# Designing a minibinder against a Tritrichomonadida thioredoxin

The target is thioredoxin from Tritrichomonadida.

Target sequence: MSHPENVLVLPANTQPAAFKDLVQAEAGLVLVDFFATWCPPCQRLVAEIPNLAGEYPKVKFIKVNVEENEAVASQFNVSSIPHVSFLKAGDGQPQVLETIVGFNLAKIKQTLQSLS

Starting binder: QFSSLSRRERRELLEFIVYSIMYQLHKLKRRVERMKAARGGHDKEAEAIIKIIERLIEELEGILQ

Folding the sequences together gives this model.
């Protein structure tokens, strides 16, 4: 299962304003995974996303390649990868609920359970 | 502080440090590559910096392999 319905691969060169609109359109929790293809711990996390998406079908998962979307990564102050942001729609802009940096699947699952 | 870390926690901290550095090196490499491209690819200083960055990346990858 390569791309469940609740998983989006962010197109290259998505503008920060367009990304904000994407998140603001979601009714529920949004998990954003910032990754790069050269990053082994990132690839381990990317490999887990289909299973997480199946377990949390009401959560939107957005995969962001930081080399293709430098502006969006900068918007979220990404300084290490993998970087996972938990977001929801807010008043005029997304609200960041939690950030997890580094491969920590246990913490990600705990946060999904807590916030979804 | 560090003496109380489990083996797993120590590995996680080292990975965080390495991939923080790696992320910055890849970003800087892309910036220097763009600078070199803007000058038609004939920027020997940019070429030298790129090679240094590439070597650092390889050495860091070797630490956690």
């Amino acid at each position: 299962m390569s791309h469940p319905e609740n998983v989006l691969v962010l197109p290259a060169n998505t503008q920060p304003a367009a990304f904000k609109d994407l998140v603001q359109a979601e009714a529920g929790l949004v998990l954003v995974d910032f990754f790069a293809t050269w990053c082994p711990p990132c690839q381990r996390l990317v490999a887990e996303i289909p299973n997480l998406a199946g377990e949390y079908p009401k959560v939107k998962f957005i995969k962001v390649n930081v080399e293709e979307n430098e502006a969006v990564a900068s918007q979220f102050n990404v300084s290490s990868i993998p970087h996972v942001s938990f977001l929801k729609a807010g008043d005029g802009q997304p609200q960041v609920l939690e950030t997890i940096v580094g491969f920590n699947l246990a913490k990600i699952k705990q946060t999904l359970q807590s916030l979804s | 502080q560090f003496s109380s870390l489990s083996r797993r926690e120590r590995r996680e901290l080292l990975e965080f440090i390495v991939y923080s550095i790696m992320y910055q090196l890849h970003k800087l490499k892309r910036r220097v590559e763009r600078m070199k491209a803007a000058r038609g690819g004939h920027d020997k200083e940019a070429e030298a910096i790129i090679k240094i960055i590439e070597r650092l990346i390889e050495e860091l990858e070797g630490i956690l392999q």

All structures here were computed rather than measured, and every effect on binding is a judgment drawn from how favorably a structure predictor rated the interface.

## Around the target's W38

Round 1 tried Y19R in the binder's first helix, where the tyrosine lay against the target's W38, C39, P40 and P41. Predicted binding was sharply reduced, and the starting design stayed. The complex could no longer be modelled with confidence. That patch is largely nonpolar, so it probably suits a flat ring better than a flexible, charged chain.

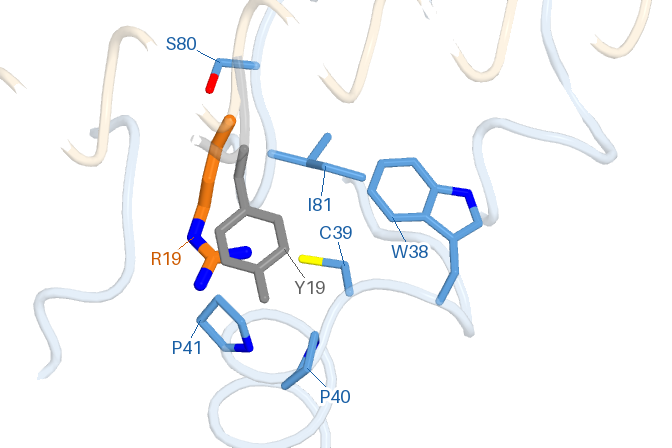
Y19R beside the target's W38, C39, P40 and P41, with the old side chain in gray, the new one in orange and target residues in blue. Dashes in these pictures mark polar contacts in a single prediction; the text goes by what most predictions agree on, which may be fewer bonds.

Round 2 made H26R, replacing a histidine that touched and hydrogen-bonded to the target's W38. This was predicted to be advantageous, and it became the best design so far. Arginine still lay on W38, without the hydrogen bond, and formed a salt bridge with the target's E67. Nearby, the binder's Y23 gained contact with W38, while its S20 and Y23 lost backbone hydrogen bonds. A long, positive side chain plausibly suits a spot between an aromatic ring and an acid.

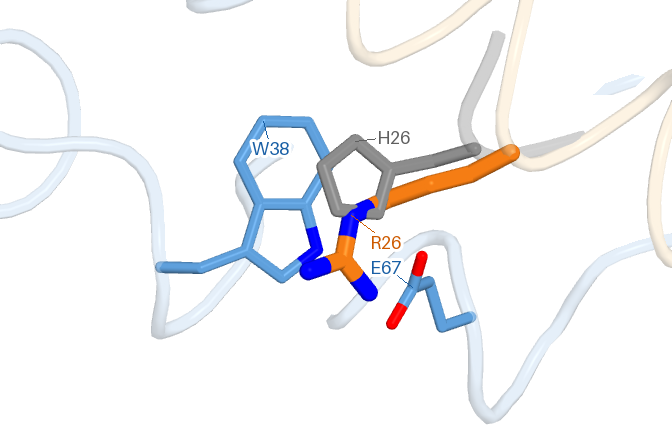
H26R with the target's W38 and E67.

## The binder's first helix and N-terminus

Round 3 tested K36L, late in the first helix, where the lysine had no stable contact with the target. Predicted binding was unchanged, and the mutation was not kept. Leucine made no lasting contact either, which probably explains the indifference.

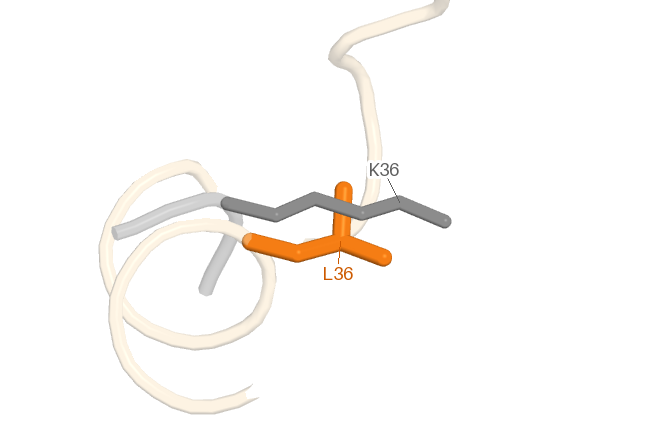
K36L, with no target residue near enough to draw.

In round 4, Q1S replaced the binder's first residue, a loop glutamine with no regular partner on the target. The swap was predicted to be harmless but brought no gain, so it was dropped. Serine likewise stayed clear of the interface.

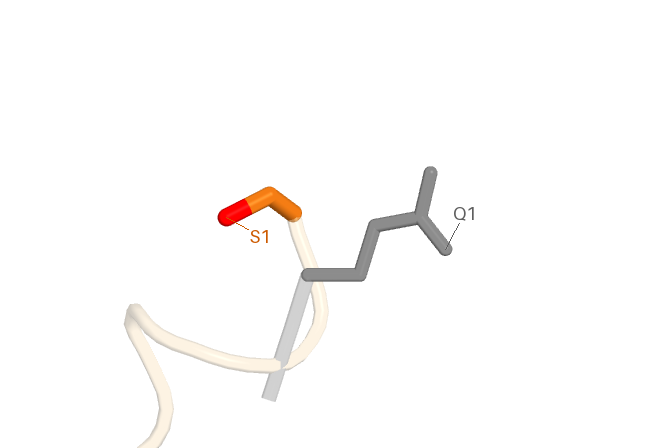
Q1S, with no target residue close enough to show.

## Along the contact face

Round 5 combined E15Y/Y23I/R26W. The binder's E15 had formed a salt bridge with the target's R44, Y23 had nestled among W38, V66, V78, S79 and I81, and R26 had touched W38 and paired with E67. The trio came out far behind the best design so far in the prediction and was discarded. No reliable binding arrangement emerged. Removing both charge pairs while shrinking a well-surrounded aromatic could account for that, but no single mutation can be blamed.

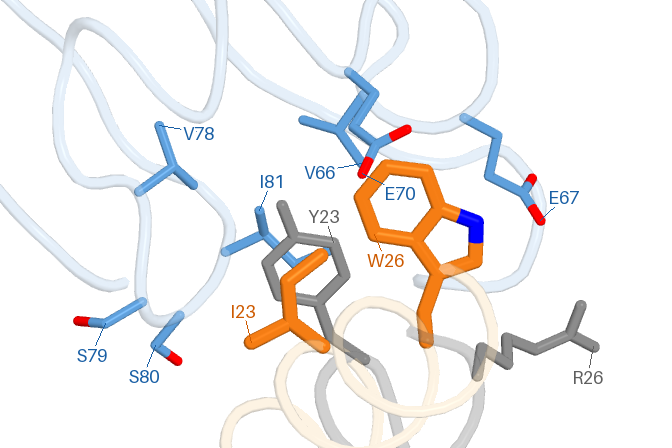
Y23I and R26W near the target's V66, E67, V78, S79 and I81.

Round 6 introduced F16H/Y19F/R34Y. The binder's F16 had rested on the target's S80, V101 and G102, Y19 on the W38 to P41 stretch, and R34 had paired with E70. Together these were predicted to be very damaging, and none was retained. H16 kept V101 and G102 but lost S80, F19 kept the tyrosine's partners, and Y34 had no stable contact. The binder's S20 also lost its hydrogen bond to S80. The missing salt bridge and a more polar ring against V101 are plausible causes, though the combination leaves this open.

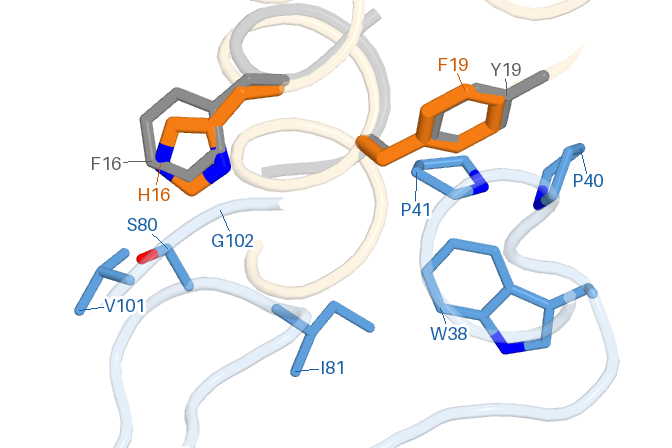
Y19F and F16H with the target's W38, P40, P41, S80, V101 and G102.

## Facing the target's R44 and P41

Round 7 made E15D, shortening the glutamate that paired with the target's R44. Predicted binding was reduced, so glutamate stayed. Aspartate only grazed the target's P41 and formed no salt bridge. It has the same charge but one less methylene, which apparently left it short of the arginine.

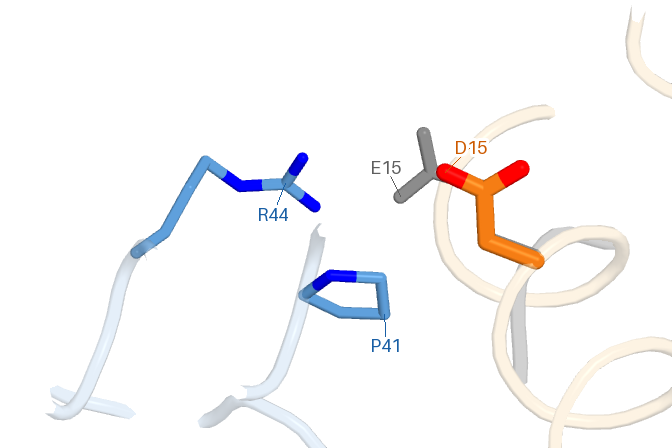
E15D with the target's P41 and R44.

Round 8 replaced the same R44-paired glutamate through E15T. This was predicted to be harmful and was set aside. Threonine sat against P41 but had no charge to offer R44. Taken with the aspartate result, this suggests that the position needs both reach and negative charge.

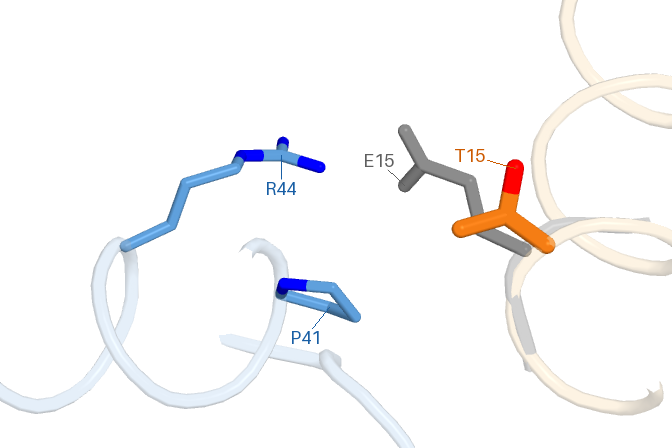
E15T beside the target's P41 and R44.

Round 9 tried E15M/Y19A/K27F. Beforehand, the binder's E15 paired with R44, Y19 covered W38 through P41, and K27 only brushed the target's V78. Predicted binding fell steeply, and the set was rejected. M15 scarcely reached P41, A19 touched only C39, and F27 lay against the target's E70. The binder's E12 took over the salt bridge to R44, and its F16 and Y23 picked up contacts, without rescuing the design. Losing the ring at 19 is a likely contributor, although it was not isolated here.

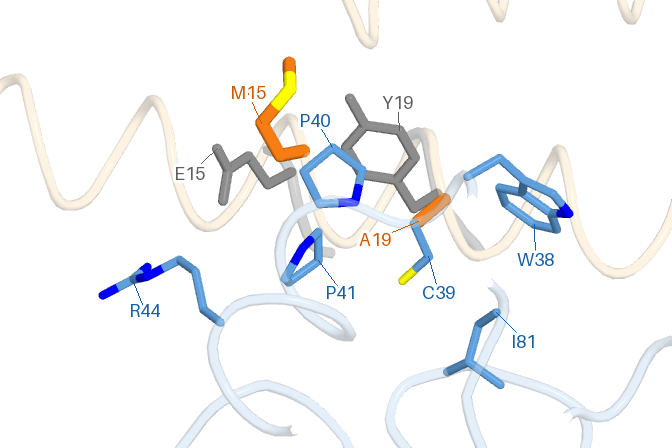
Y19A and E15M with the target's W38, C39, P40, P41 and R44.

## From the target's S80 to W38 and E67

In round 10, F16W enlarged the ring lying on the target's S80, V101 and G102. It was predicted to be tolerated, with no advantage, so phenylalanine remained. Tryptophan kept those partners and hydrogen-bonded to S80, while the binder's S20 lost its own bond to that residue. The site seems to have room for a larger aromatic, and the exchanged bonds may have cancelled out.

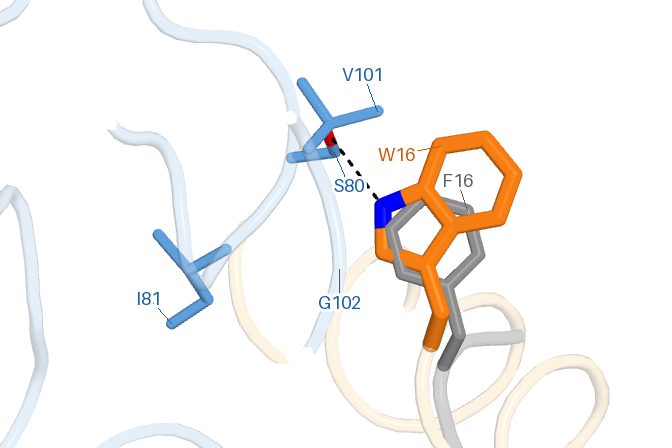
F16W with the target's S80, I81, V101 and G102.

Round 11 tested R26K on the arginine that touched W38 and paired with E67. The two came out level in the prediction, and arginine was retained. Lysine stayed on W38 but showed no salt bridge. That particular bond therefore seems dispensable, and a long, positive side chain near the acid may be enough.

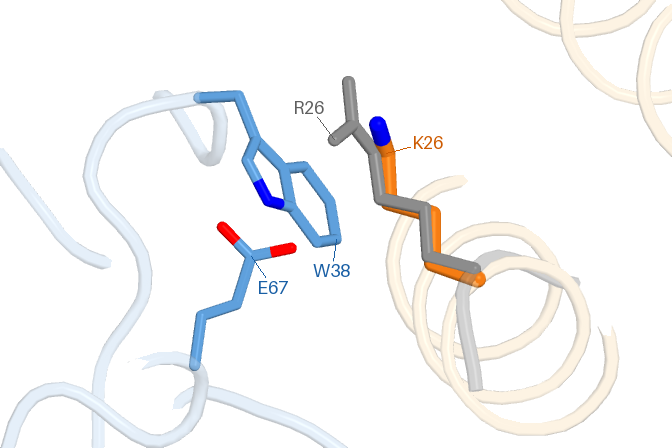
R26K with the target's W38 and E67.

Round 12 made M22I, at a methionine that leaned on the target's W38. Predicted binding was improved, making this the best design so far. Isoleucine also touched W38, while the binder's E15 gained contact with P41 and its Y19 lost C39. These shifts do not clearly explain the gain, though a stiffer, branched side chain may fit the indole ring more snugly.

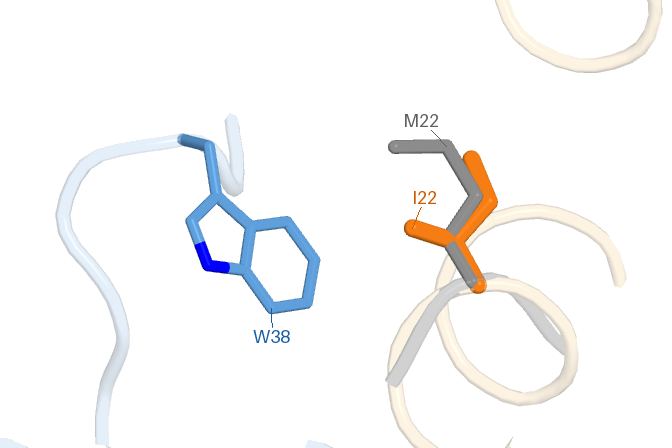
M22I against the target's W38.

Round 13 tried L28I, at a first-helix leucine with no persistent target contact. Predicted binding held steady, and leucine was kept. Isoleucine also stayed off the target, so this conservative swap probably had little to disturb.

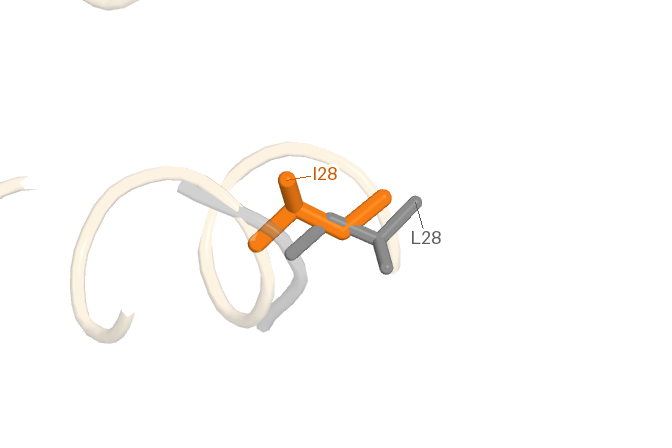
L28I, with no target residue within drawing range.

With I22 now present, round 14 made R26H, exchanging the arginine on W38 and E67 for the original histidine. It came out behind in the prediction and was not adopted. Histidine touched W38 but not E67, and the binder's Y19 regained C39. Since lysine had been tolerated without a salt bridge, histidine's shortcoming was more likely its short reach and mostly neutral charge.

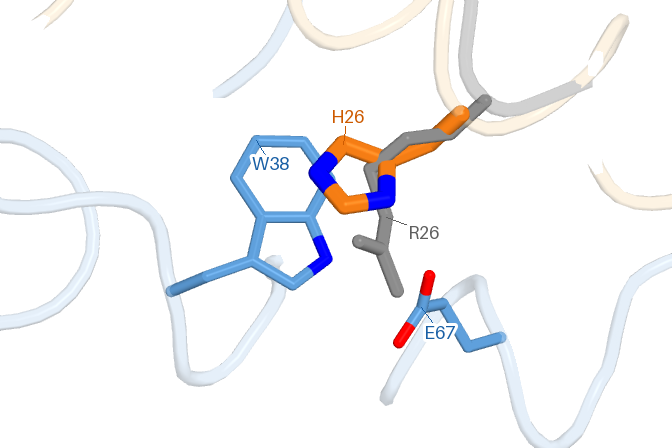
R26H with the target's W38 and E67.

## Across both binder helices

Round 15 combined R11F/K44A/E61K, with the binder's R11 in the first helix and its K44 and E61 in the second. None had a stable contact with the target. The set was predicted to be helpful and became the best design so far. The new residues made no lasting contacts either, so the interface offers no explanation. An effect on the binder's own fold is possible, and no one mutation can take the credit.

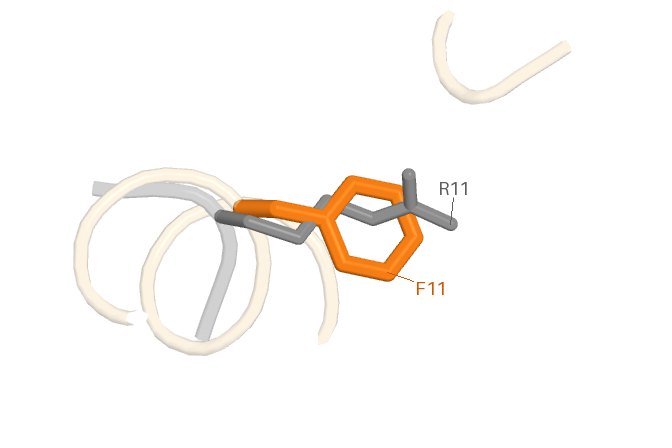
R11F, with no target residue near enough to appear.

Round 16 tested H42K/E54D/R55E, covering the binder's loop residue H42 and two second-helix residues, all without regular target partners. Predicted binding was essentially unchanged, and the set was not carried forward. The replacements stayed off the target too. The binder's F16 gained contact with I81 and its S20 lost the hydrogen bond to S80, apparently with little net effect.

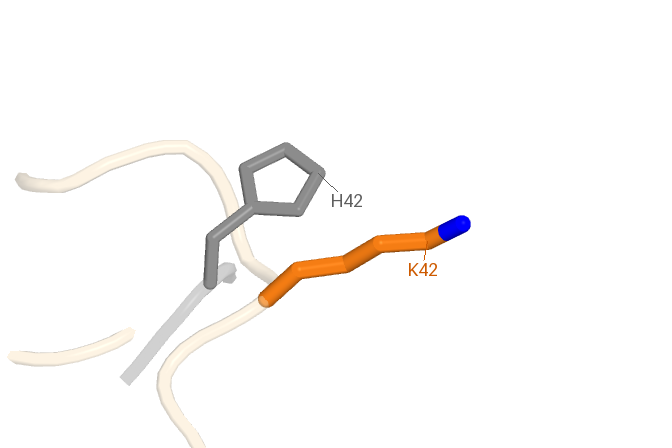
H42K, with no target residue close enough to draw.

## The resulting interface

The best design overall came from round 15 and carried R11F/M22I/H26R/K44A/E61K. It came out far ahead of the start in the prediction, with a confidently modelled interface.

Final binder: QFSSLSRRERFELLEFIVYSIIYQLRKLKRRVERMKAARGGHDAEAEAIIKIIERLIEELKGILQ

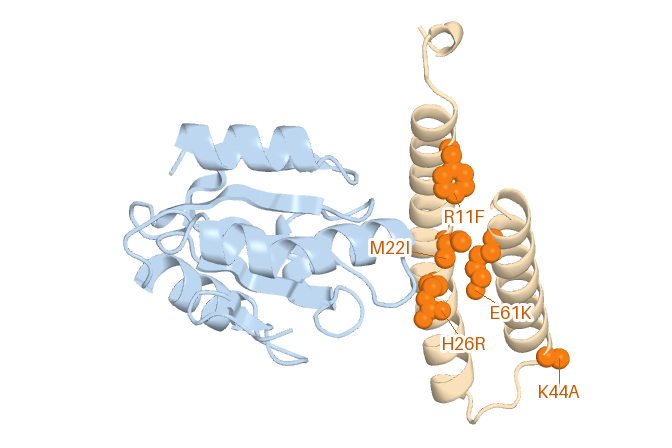
The whole final complex, with the target in pale blue, the binder in pale orange and side chains that differ from the start as orange spheres.

For this target, the predictions favor one helix with a nonpolar center flanked by charges. The target's W38 was surrounded by the binder's Y19, I22, Y23 and R26. The modelling favors an aromatic at 19 against W38 and P40, isoleucine over methionine at 22, and a long, positive residue at 26. At 16, phenylalanine or tryptophan suited S80, V101 and G102. At one flank, a full-length glutamate at 15 was preferred opposite the target's R44.

The binder's Y23 also reached V66, V78, S79 and I81, its R30 paired with E67 and E70, and its R34 with E70. Its S20 hydrogen-bonded to S80, and its Q24 to the backbone of S79. These look sensible to preserve, although none was changed on its own.

The predictions argue against arginine at 19, short side chains at 15, histidine at 26, and combinations that strip away central aromatics or salt bridges. Positions off the interface were mostly neutral, but one set of mutations there did improve predicted binding.